A nanobody against 5-formyltetrahydrofolate cyclo-ligase

The target is 5-formyltetrahydrofolate cyclo-ligase, an enzyme of folate metabolism, from a Deltaproteobacteria bacterium. The binder is a nanobody of 113 residues, numbered sequentially along its chain rather than by an antibody scheme.

Target sequence: MWVAPKEEKKRALRNATLPRRNSLSKSERFLWSRLIQAKALQLPPYLASSSVLLYSPVQNEVCTDDILEHSLSQGRKVFYPKLRSGYSVDLIQVLSLVEMRAGRFGILEPTGSTLLAETDRAGLVVFVPGVAFDPRGNRLGRGKGWYDRLLKRLGDAMFVALAYEFQIIEEVPTESWDQKVHYVVTENRVIDCAESSAQSNQIF

Starting nanobody: QVQLQESGGGLVQPGGSLRLSCAASGTLVSGNPWGWYRQAPGKERELVASITSDSIKAYAESVEGRFTISRDNVKNTLYLQMNSLKPEDTAMYYCRDSRTESWGQGTQVTVSS

The predicted pose of the binder on its target:
């Protein structure tokens, strides 16, 4: 029977996690996002970066406004994805949040035309949303596939996931070719996923 | 069973200060993000200040610069120092961590001219 065990586990995890995220109040989402972003802004890979790729939050995903503002104030280039036909995605530079407009599917997309250049990939940090993450850096998305392709395309970048602590689970079902994230940042902790048990050691 | 006891509220003039306390039992103020919520008459309960286990703090825009969240891990107590109080700060104040589903009784803060 076709891939039922893994796809059923993924569906169950989405059904367990998304309602909890959707139940966050606006004030909880805002303040927890402030805490999460404050931790992310202290990460060595971020401090060393010259460019960042952000996402446009949907359905109570962690906000990225503080990272946008800090990155611009420090002279980092900021890029956002813009979905084109099929699964093609352009990475467009923005200079402020006012350069974003609701696009296909109601998600804010950049309005400019300045694309991420190959020279911008050196020192690129990619901030990554998801439905669930595990401590090894595996990520569960919403199942649409285009974001997973984008992450693989940017495989040389440093990937930093932004998530609420309840989105951290013991094991995410994945394929061996899926792109892992390097860090997961929650309101409780920073998980360094390259170390198989690393971020749990900070708790003791 | 988690128990939360808020105290330190009262009647104060605009511009005044109050310090709220939240004594916790059955859970630790050191282990999770903790926060202060408030609920004014006719409004939804809102989170206005939060602190992580490693003491990173965040505030609602309406209170930033005026309120300070802190904790004492030995006394297992969370605090909210409220300065430059405004009539808009009038509300019942509650503490809670991110994982507790129950609420304490709250402590009333009234700022009247």
């Amino acid at each position: 029977m076709w891939v039922a065990p893994k796809e059923e586990k993924k569906r169950a995890l989405r059904n367990a996690t998304l309602p909890r995220r959707n139940s966050l109040s606006k004030s909880e989402r805002f303040l927890w996002s402030r805490l999460i972003q404050a931790k992310a802004l202290q990460l060595p890979p971020y401090l060393a970066s010259s460019s960042v790729l952000l996402y446009s939050p949907v359905q109570n995903e962690v906000c990225t406004d503080d990272i946008l503002e800090h990155s611009l104030s420090q002279g980092r280039k900021v890029f956002y994805p813009k979905l084109r036909s099929g699964y093609s995605v352009d990475l467009i530079q923005v200079l402020s949040l006012v350069e974003m407009r609701a696009g296909r599917f109601g998600i804010l997309e950049p309005t400019g035309s300045t694309l991420l250049a190959e020279t911008d990939r050196a020192g690129l940090v990619v901030f990554v949303p998801g439905v669930a993450f595990d401590p090894r850096g595996n990520r569960l998305g919403r199942g649409k596939g285009w974001y997973d392709r984008l992450l693989k395309r940017l495989g040389d970048a440093m990937f930093v996931a932004l998530a609420y602590e309840f989105q951290i689970i013991e094991e995410v079902p994945t394929e061996s070719w899926d792109q892992k994230v390097h860090y997961v940042v929650t309101e409780n902790r920073v998980i360094d996923c390259a170390e198989s048990s690393a971020q749990s050691n900070q708790i003791f | 069973q988690v128990q939360l006891q808020e105290s330190g509220g009262g009647l104060v003039q605009p511009g005044g200060s109050l310090r709220l306390s939240c004594a916790a039992s059955g859970t630790l103020v050191s282990g999770n993000p903790w926060g202060w919520y408030r609920q004014a008459p006719g409004k939804e309960r809102e989170l206005v200040a939060s602190i992580t286990s490693d003491s990173i703090k965040a505030y609602a825009e309406s209170v930033e610069g005026r309120f300070t969240i802190s904790r004492d891990n030995v006394k297992n107590t969370l605090y909210l120092q409220m300065n430059s109080l405004k009539p808009e700060d009038t509300a019942m104040y509650y503490c809670r961590d991110s994982r507790t589903e129950s609420w304490g009784q709250g402590t009333q803060v009234t700022v009247s001219s």

The site is mostly helical, comprising target Ser27, Glu28, Leu31, Trp32, Arg34, Leu35, Ala38, Lys39, Gln42 and Glu165, with Glu187 and Asn188 in a loop. At the outset, binder Tyr37 hydrogen-bonds to target Glu28, and binder Arg96 forms a salt bridge with it. Binder Leu47 rests on target Ser27, Glu28 and Leu31, while the binder's CDR2 lies over target Leu35 and Lys39.

All structures and binding outcomes here are computed, and none has been measured. Each variant carries one mutation in the nanobody and is compared with the incumbent, the best design so far.

For p.Gly31Ser, in CDR1, the predicted binding verdict is favorable. Neither glycine nor serine keeps a steady hold on the target, so contacts do not explain the gain. Serine may help by restricting a flexible loop. This variant becomes the incumbent.

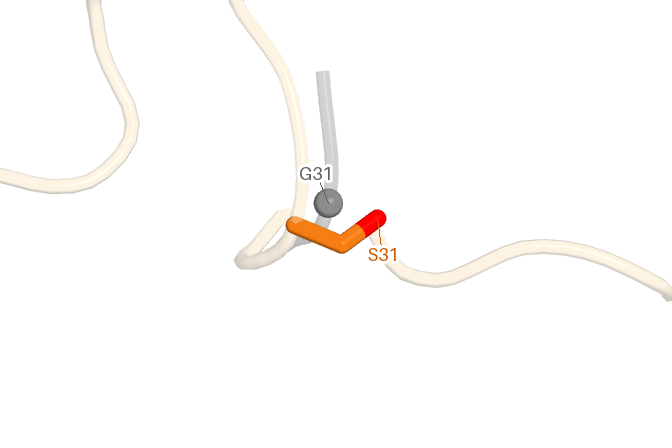
Close-up of p.Gly31Ser, with the old side chain gray and the new one orange; target residues, blue in these views, are too distant to appear here. Here and below, any dashes link polar atoms that lie close in one sampled model; the discussion ignores those that don't recur across predictions.

Predicted binding after p.Thr52His, in CDR2, is far worse than that of the incumbent. Threonine lies against target Leu35 and Lys39, whereas histidine yields no reliable model of the complex. Its ring is probably too bulky for the space, and Thr52 stays.

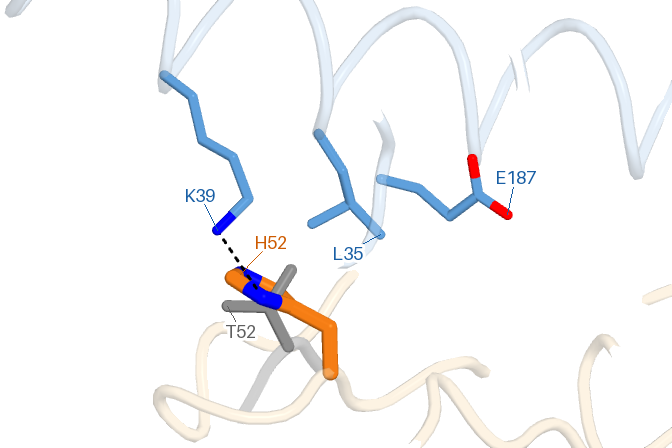
The p.Thr52His mutation with target Leu35, Lys39 and Glu187.

The p.Ser98Asn variant, altered in CDR3, is expected to bind the target better. Serine only grazes target Trp32 and Asn188. Asparagine packs against Trp32 and hydrogen-bonds to both Glu187 and Asn188, plausibly because its amide reaches farther and can both donate and accept. Elsewhere, binder Asn32 gains a hydrogen bond to target Asn188, and binder Ile56 settles against target Leu35. The new incumbent carries Ser31 and Asn98.

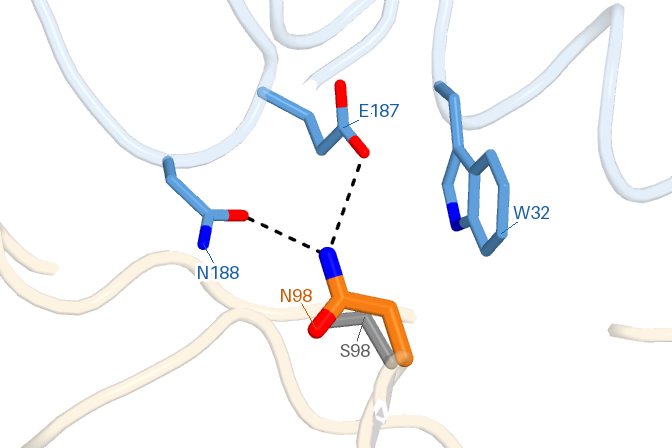
The p.Ser98Asn mutation with target Trp32, Glu187 and Asn188.

With p.Ala58Ile, in CDR2, modelled binding worsens sharply. Alanine's methyl group sits against target Leu35, but the isoleucine variant finds no convincing placement. Although a leucine suits a hydrophobic partner, there seems to be no room for a larger, branched one.

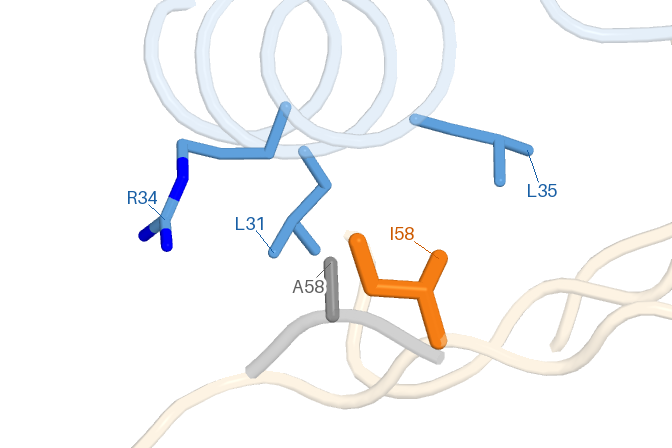
The p.Ala58Ile mutation with target Leu31, Arg34 and Leu35.

Looking at p.Ile56Val, also in CDR2, the computed verdict is strongly unfavorable. Isoleucine spans target Leu35, Ala38 and Lys39, while valine, one carbon smaller, retains only Leu35. The reduced coverage of this largely nonpolar patch may account for the loss.

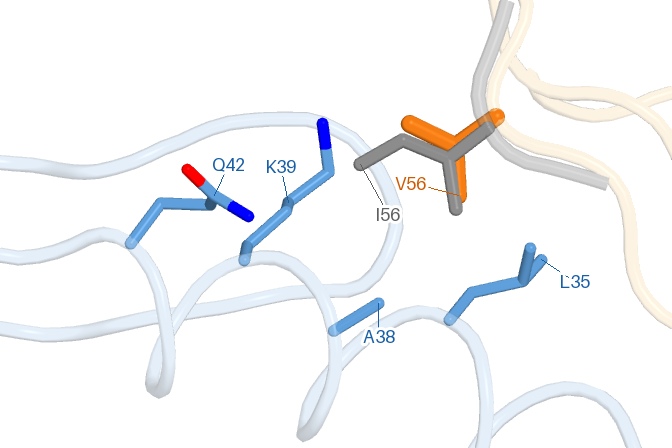
The p.Ile56Val mutation with target Leu35, Ala38, Lys39 and Gln42.

After p.Asn98Glu, predicted binding falls far below that of the incumbent. Asparagine engages target Trp32, Glu187 and Asn188; with glutamate, the model cannot settle on a complex. The longer side chain lacks the amide's hydrogen-bond donor and brings negative charge near Glu187, which probably repels it. Asn98 is kept.

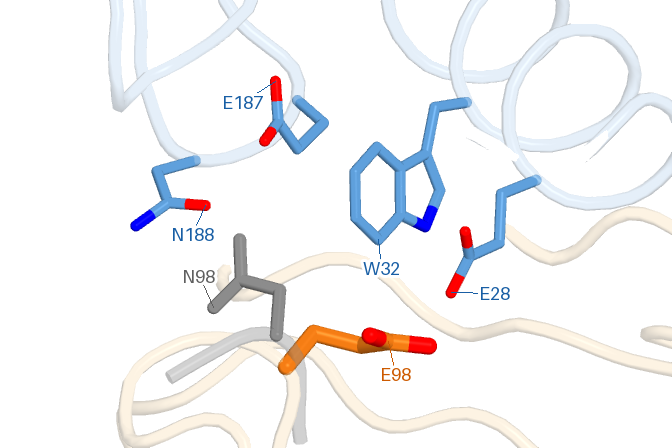
The p.Asn98Glu variant laid onto the earlier design's pose, with target Glu28, Trp32, Glu187 and Asn188.

The p.Ile56Lys variant is predicted to bind much worse. Isoleucine's packing on target Leu35, Ala38 and Lys39 gives way to an uncertain docking. A positive charge is presumably ill suited to a nonpolar patch bordered by the target's own lysine.

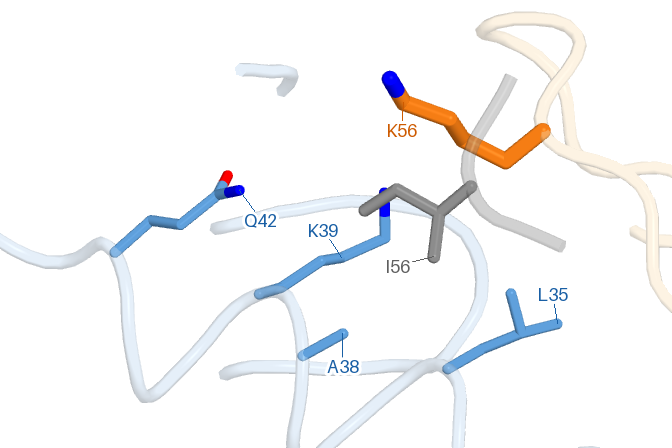
The p.Ile56Lys mutation with target Leu35, Ala38, Lys39 and Gln42.

Under p.Ile56Trp, computed binding worsens. Tryptophan keeps target Ala38 and Lys39 and reaches Gln42, but gives up Leu35. Target Asn188 also changes partners, gaining backbone and side-chain hydrogen bonds from binder Ser53 while losing those from binder Asn32 and Asn98. The large ring appears to shift the fit, and the new contacts do not make up for the old.

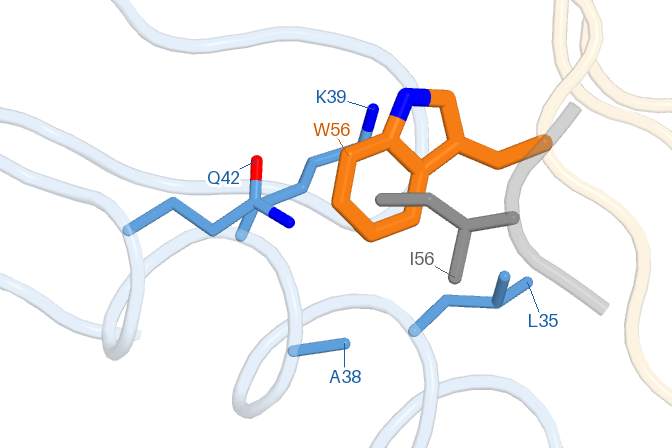
The p.Ile56Trp mutation with target Leu35, Ala38, Lys39 and Gln42.

For p.Ile56Arg, the predicted verdict is heavily unfavorable. Where isoleucine covers target Leu35, Ala38 and Lys39, arginine leaves no dependable bound arrangement. As with lysine, a long cation beside Lys39 is the likely difficulty. The incumbent retains Ile56.

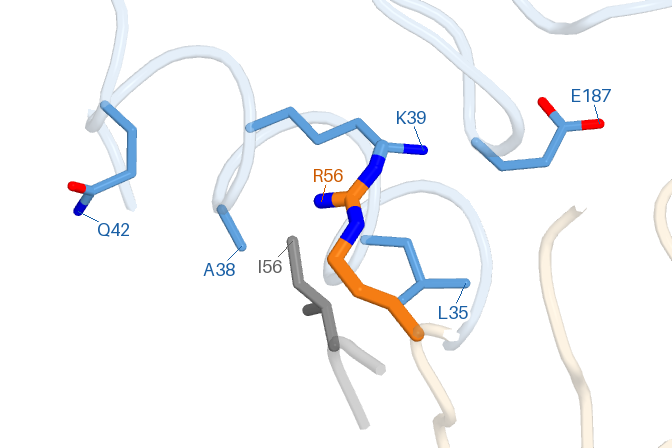
The p.Ile56Arg mutation with target Leu35, Ala38, Lys39, Gln42 and Glu187.

Modelled binding after p.Asp54Gly, in CDR2, is far weaker than the incumbent's. Aspartate forms a salt bridge with target Lys39, and the glycine variant cannot be placed with confidence. Removing the side chain eliminates that charge pair and may also loosen the loop.

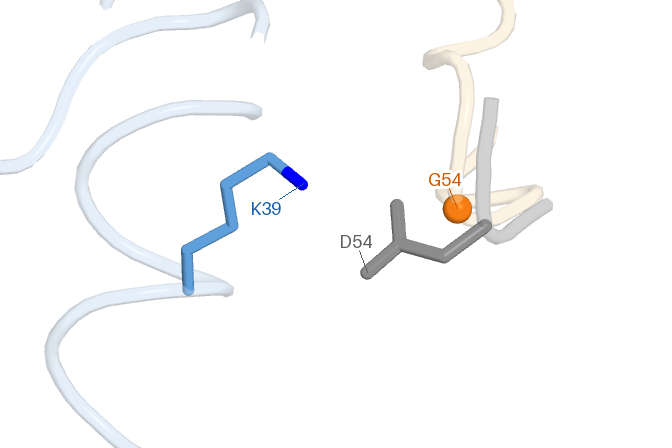
The p.Asp54Gly variant laid onto the earlier design's pose, with target Lys39.

The p.Asp54Leu variant is expected to bind far less well. Leucine branches much as aspartate does but cannot form the salt bridge to target Lys39, and no trustworthy complex emerges. This suggests that the position needs the charge, and that filling the space is not enough.

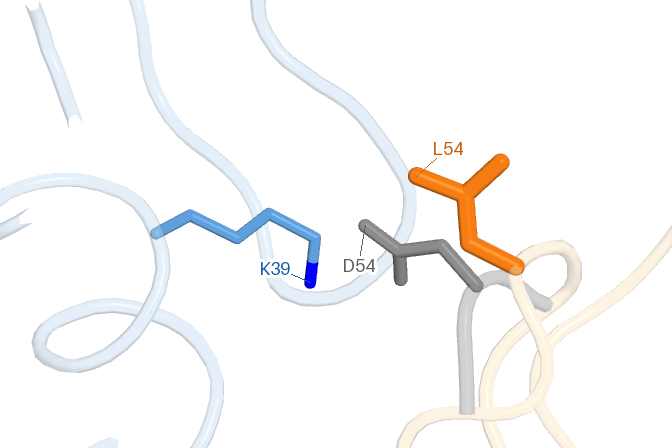
The p.Asp54Leu mutation with target Lys39.

With p.Ser53Val, in CDR2, predicted binding drops steeply. Serine merely brushes target Asn188, and valine makes no lasting contact. The larger losses lie elsewhere: binder Asn32 loses its hydrogen bond to target Asn188, binder Pro33 its packing on target Glu187, and binder Arg96 its salt bridge to target Glu28. A branched, nonpolar residue here may disturb how the neighboring loops sit.

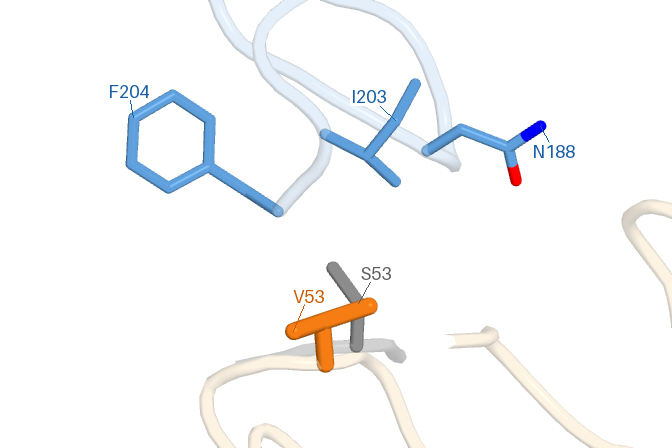
The p.Ser53Val mutation with target Asn188, Ile203 and Phe204.

Looking at p.Pro33Lys, in CDR1, the computed verdict is very unfavorable. Proline rests against target Glu187 and Asn188, whereas lysine gives no credible docking. Although lysine could in principle pair with Glu187, a long, charged side chain seems not to fit this close contact.

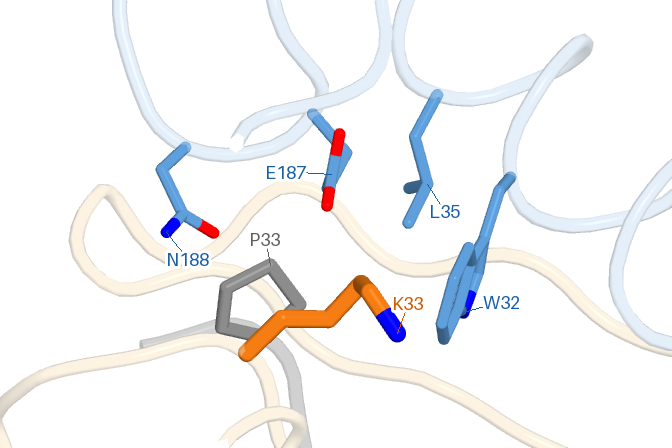
The p.Pro33Lys mutation with target Trp32, Leu35, Glu187 and Asn188.

Binding after p.Asp54Arg is predicted to be much poorer than the incumbent's. The salt bridge to target Lys39 is exchanged for a pairing of like charges, and the complex is left undefined. Together with glycine and leucine, arginine points to a need for the carboxylate, and Asp54 stays.

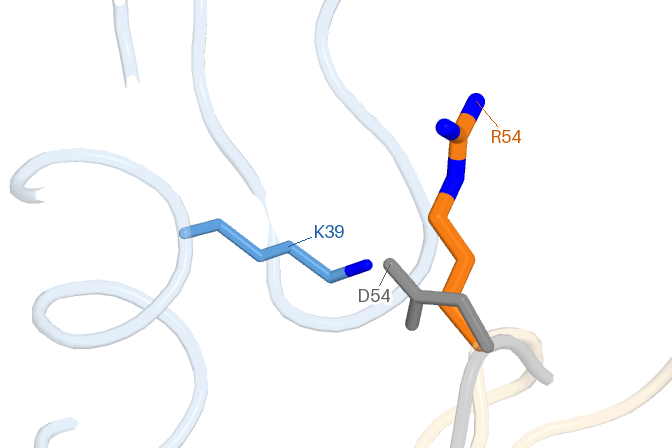
The p.Asp54Arg variant laid onto the earlier design's pose, with target Lys39.

The p.Tyr59Val variant, altered in CDR2, binds far worse in the model. Tyrosine lightly touches target Phe30 and Leu31, and valine just as lightly touches Leu31 and Arg34. However, binder Asn32 loses its hydrogen bond to target Asn188, and binder Ile56 loses its packing on target Leu35. The aromatic ring may therefore support the binder's own shape.

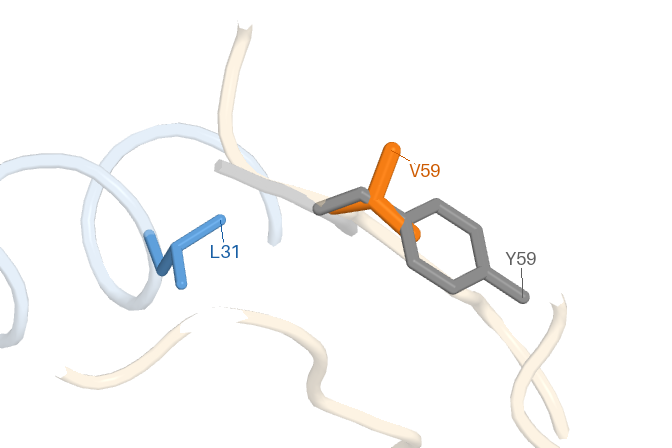
The p.Tyr59Val mutation with target Leu31.

With p.Lys57Leu, in CDR2, expected binding worsens greatly. Lysine only skims target Leu35, yet the leucine variant has no reliable placement. So faint a contact does not explain the result, and the incumbent is unchanged.

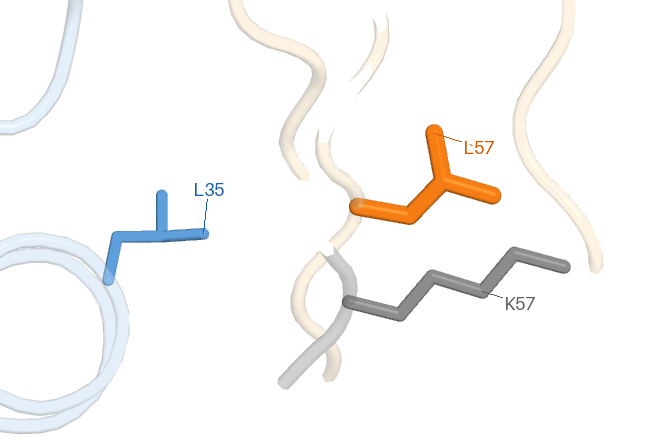
The p.Lys57Leu mutation with target Leu35.

For p.Pro33Val, the predicted verdict is strongly favorable. Valine packs against target Glu187 and Asn188, just as proline does, so the contact partners alone do not explain the gain. Unlike lysine, valine remains compact and nonpolar, and it may fill the space better than proline or relax the CDR1 backbone. This variant becomes the incumbent.

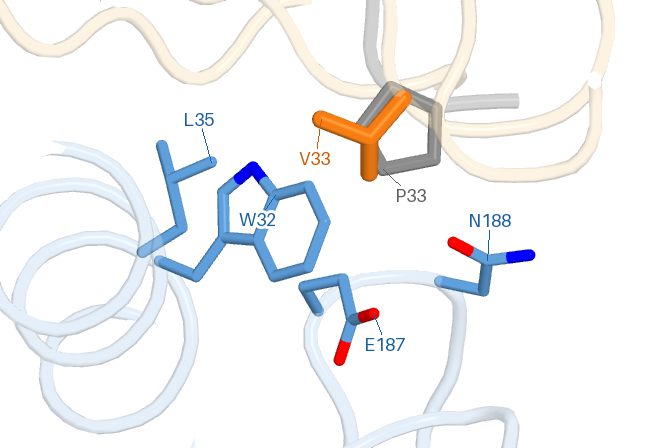
The p.Pro33Val mutation with target Trp32, Leu35, Glu187 and Asn188.

The best design overall is p.Gly31Ser/p.Pro33Val/p.Ser98Asn. Its interface is modelled with confidence, and it is predicted to bind far better than the starting nanobody.

Final nanobody: QVQLQESGGGLVQPGGSLRLSCAASGTLVSSNVWGWYRQAPGKERELVASITSDSIKAYAESVEGRFTISRDNVKNTLYLQMNSLKPEDTAMYYCRDNRTESWGQGTQVTVSS

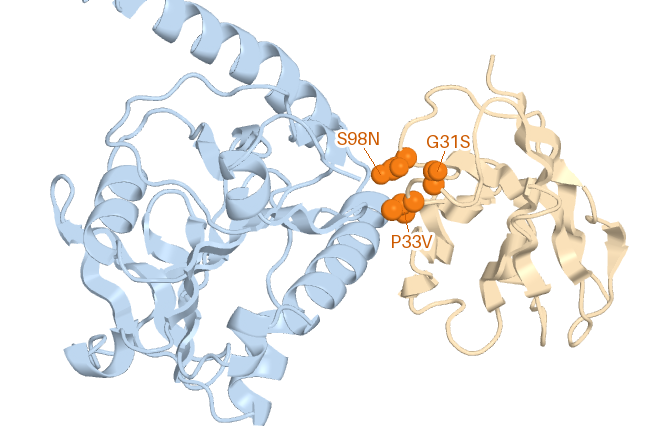
The whole final complex, with the target pale blue, the binder pale orange and the side chains that differ from the start as orange spheres.

At the target's Glu187 and Asn188 loop, the predictions favor compact, uncharged partners: valine at binder position 33, and asparagine at 98, which also packs on target Trp32. Binder Asn32 adds a hydrogen bond to target Asn188. On the helical face, they favor aspartate at binder position 54 opposite target Lys39, with the modestly sized Thr52, Ile56 and Ala58 of the binder fitted around target Leu35. Binder Tyr37, Leu47 and Arg96 hold the region around target Glu28 in the final model, although no variant tests them.

The predictions disfavor added bulk at binder positions 52 and 58, a smaller, much larger or positively charged residue at 56, loss of the negative charge at 54, glutamate at 98 and lysine at 33. They also favor serine over glycine at binder position 31 and keeping the binder's Ser53, Lys57 and Tyr59, even though these four residues make little or no contact with the target.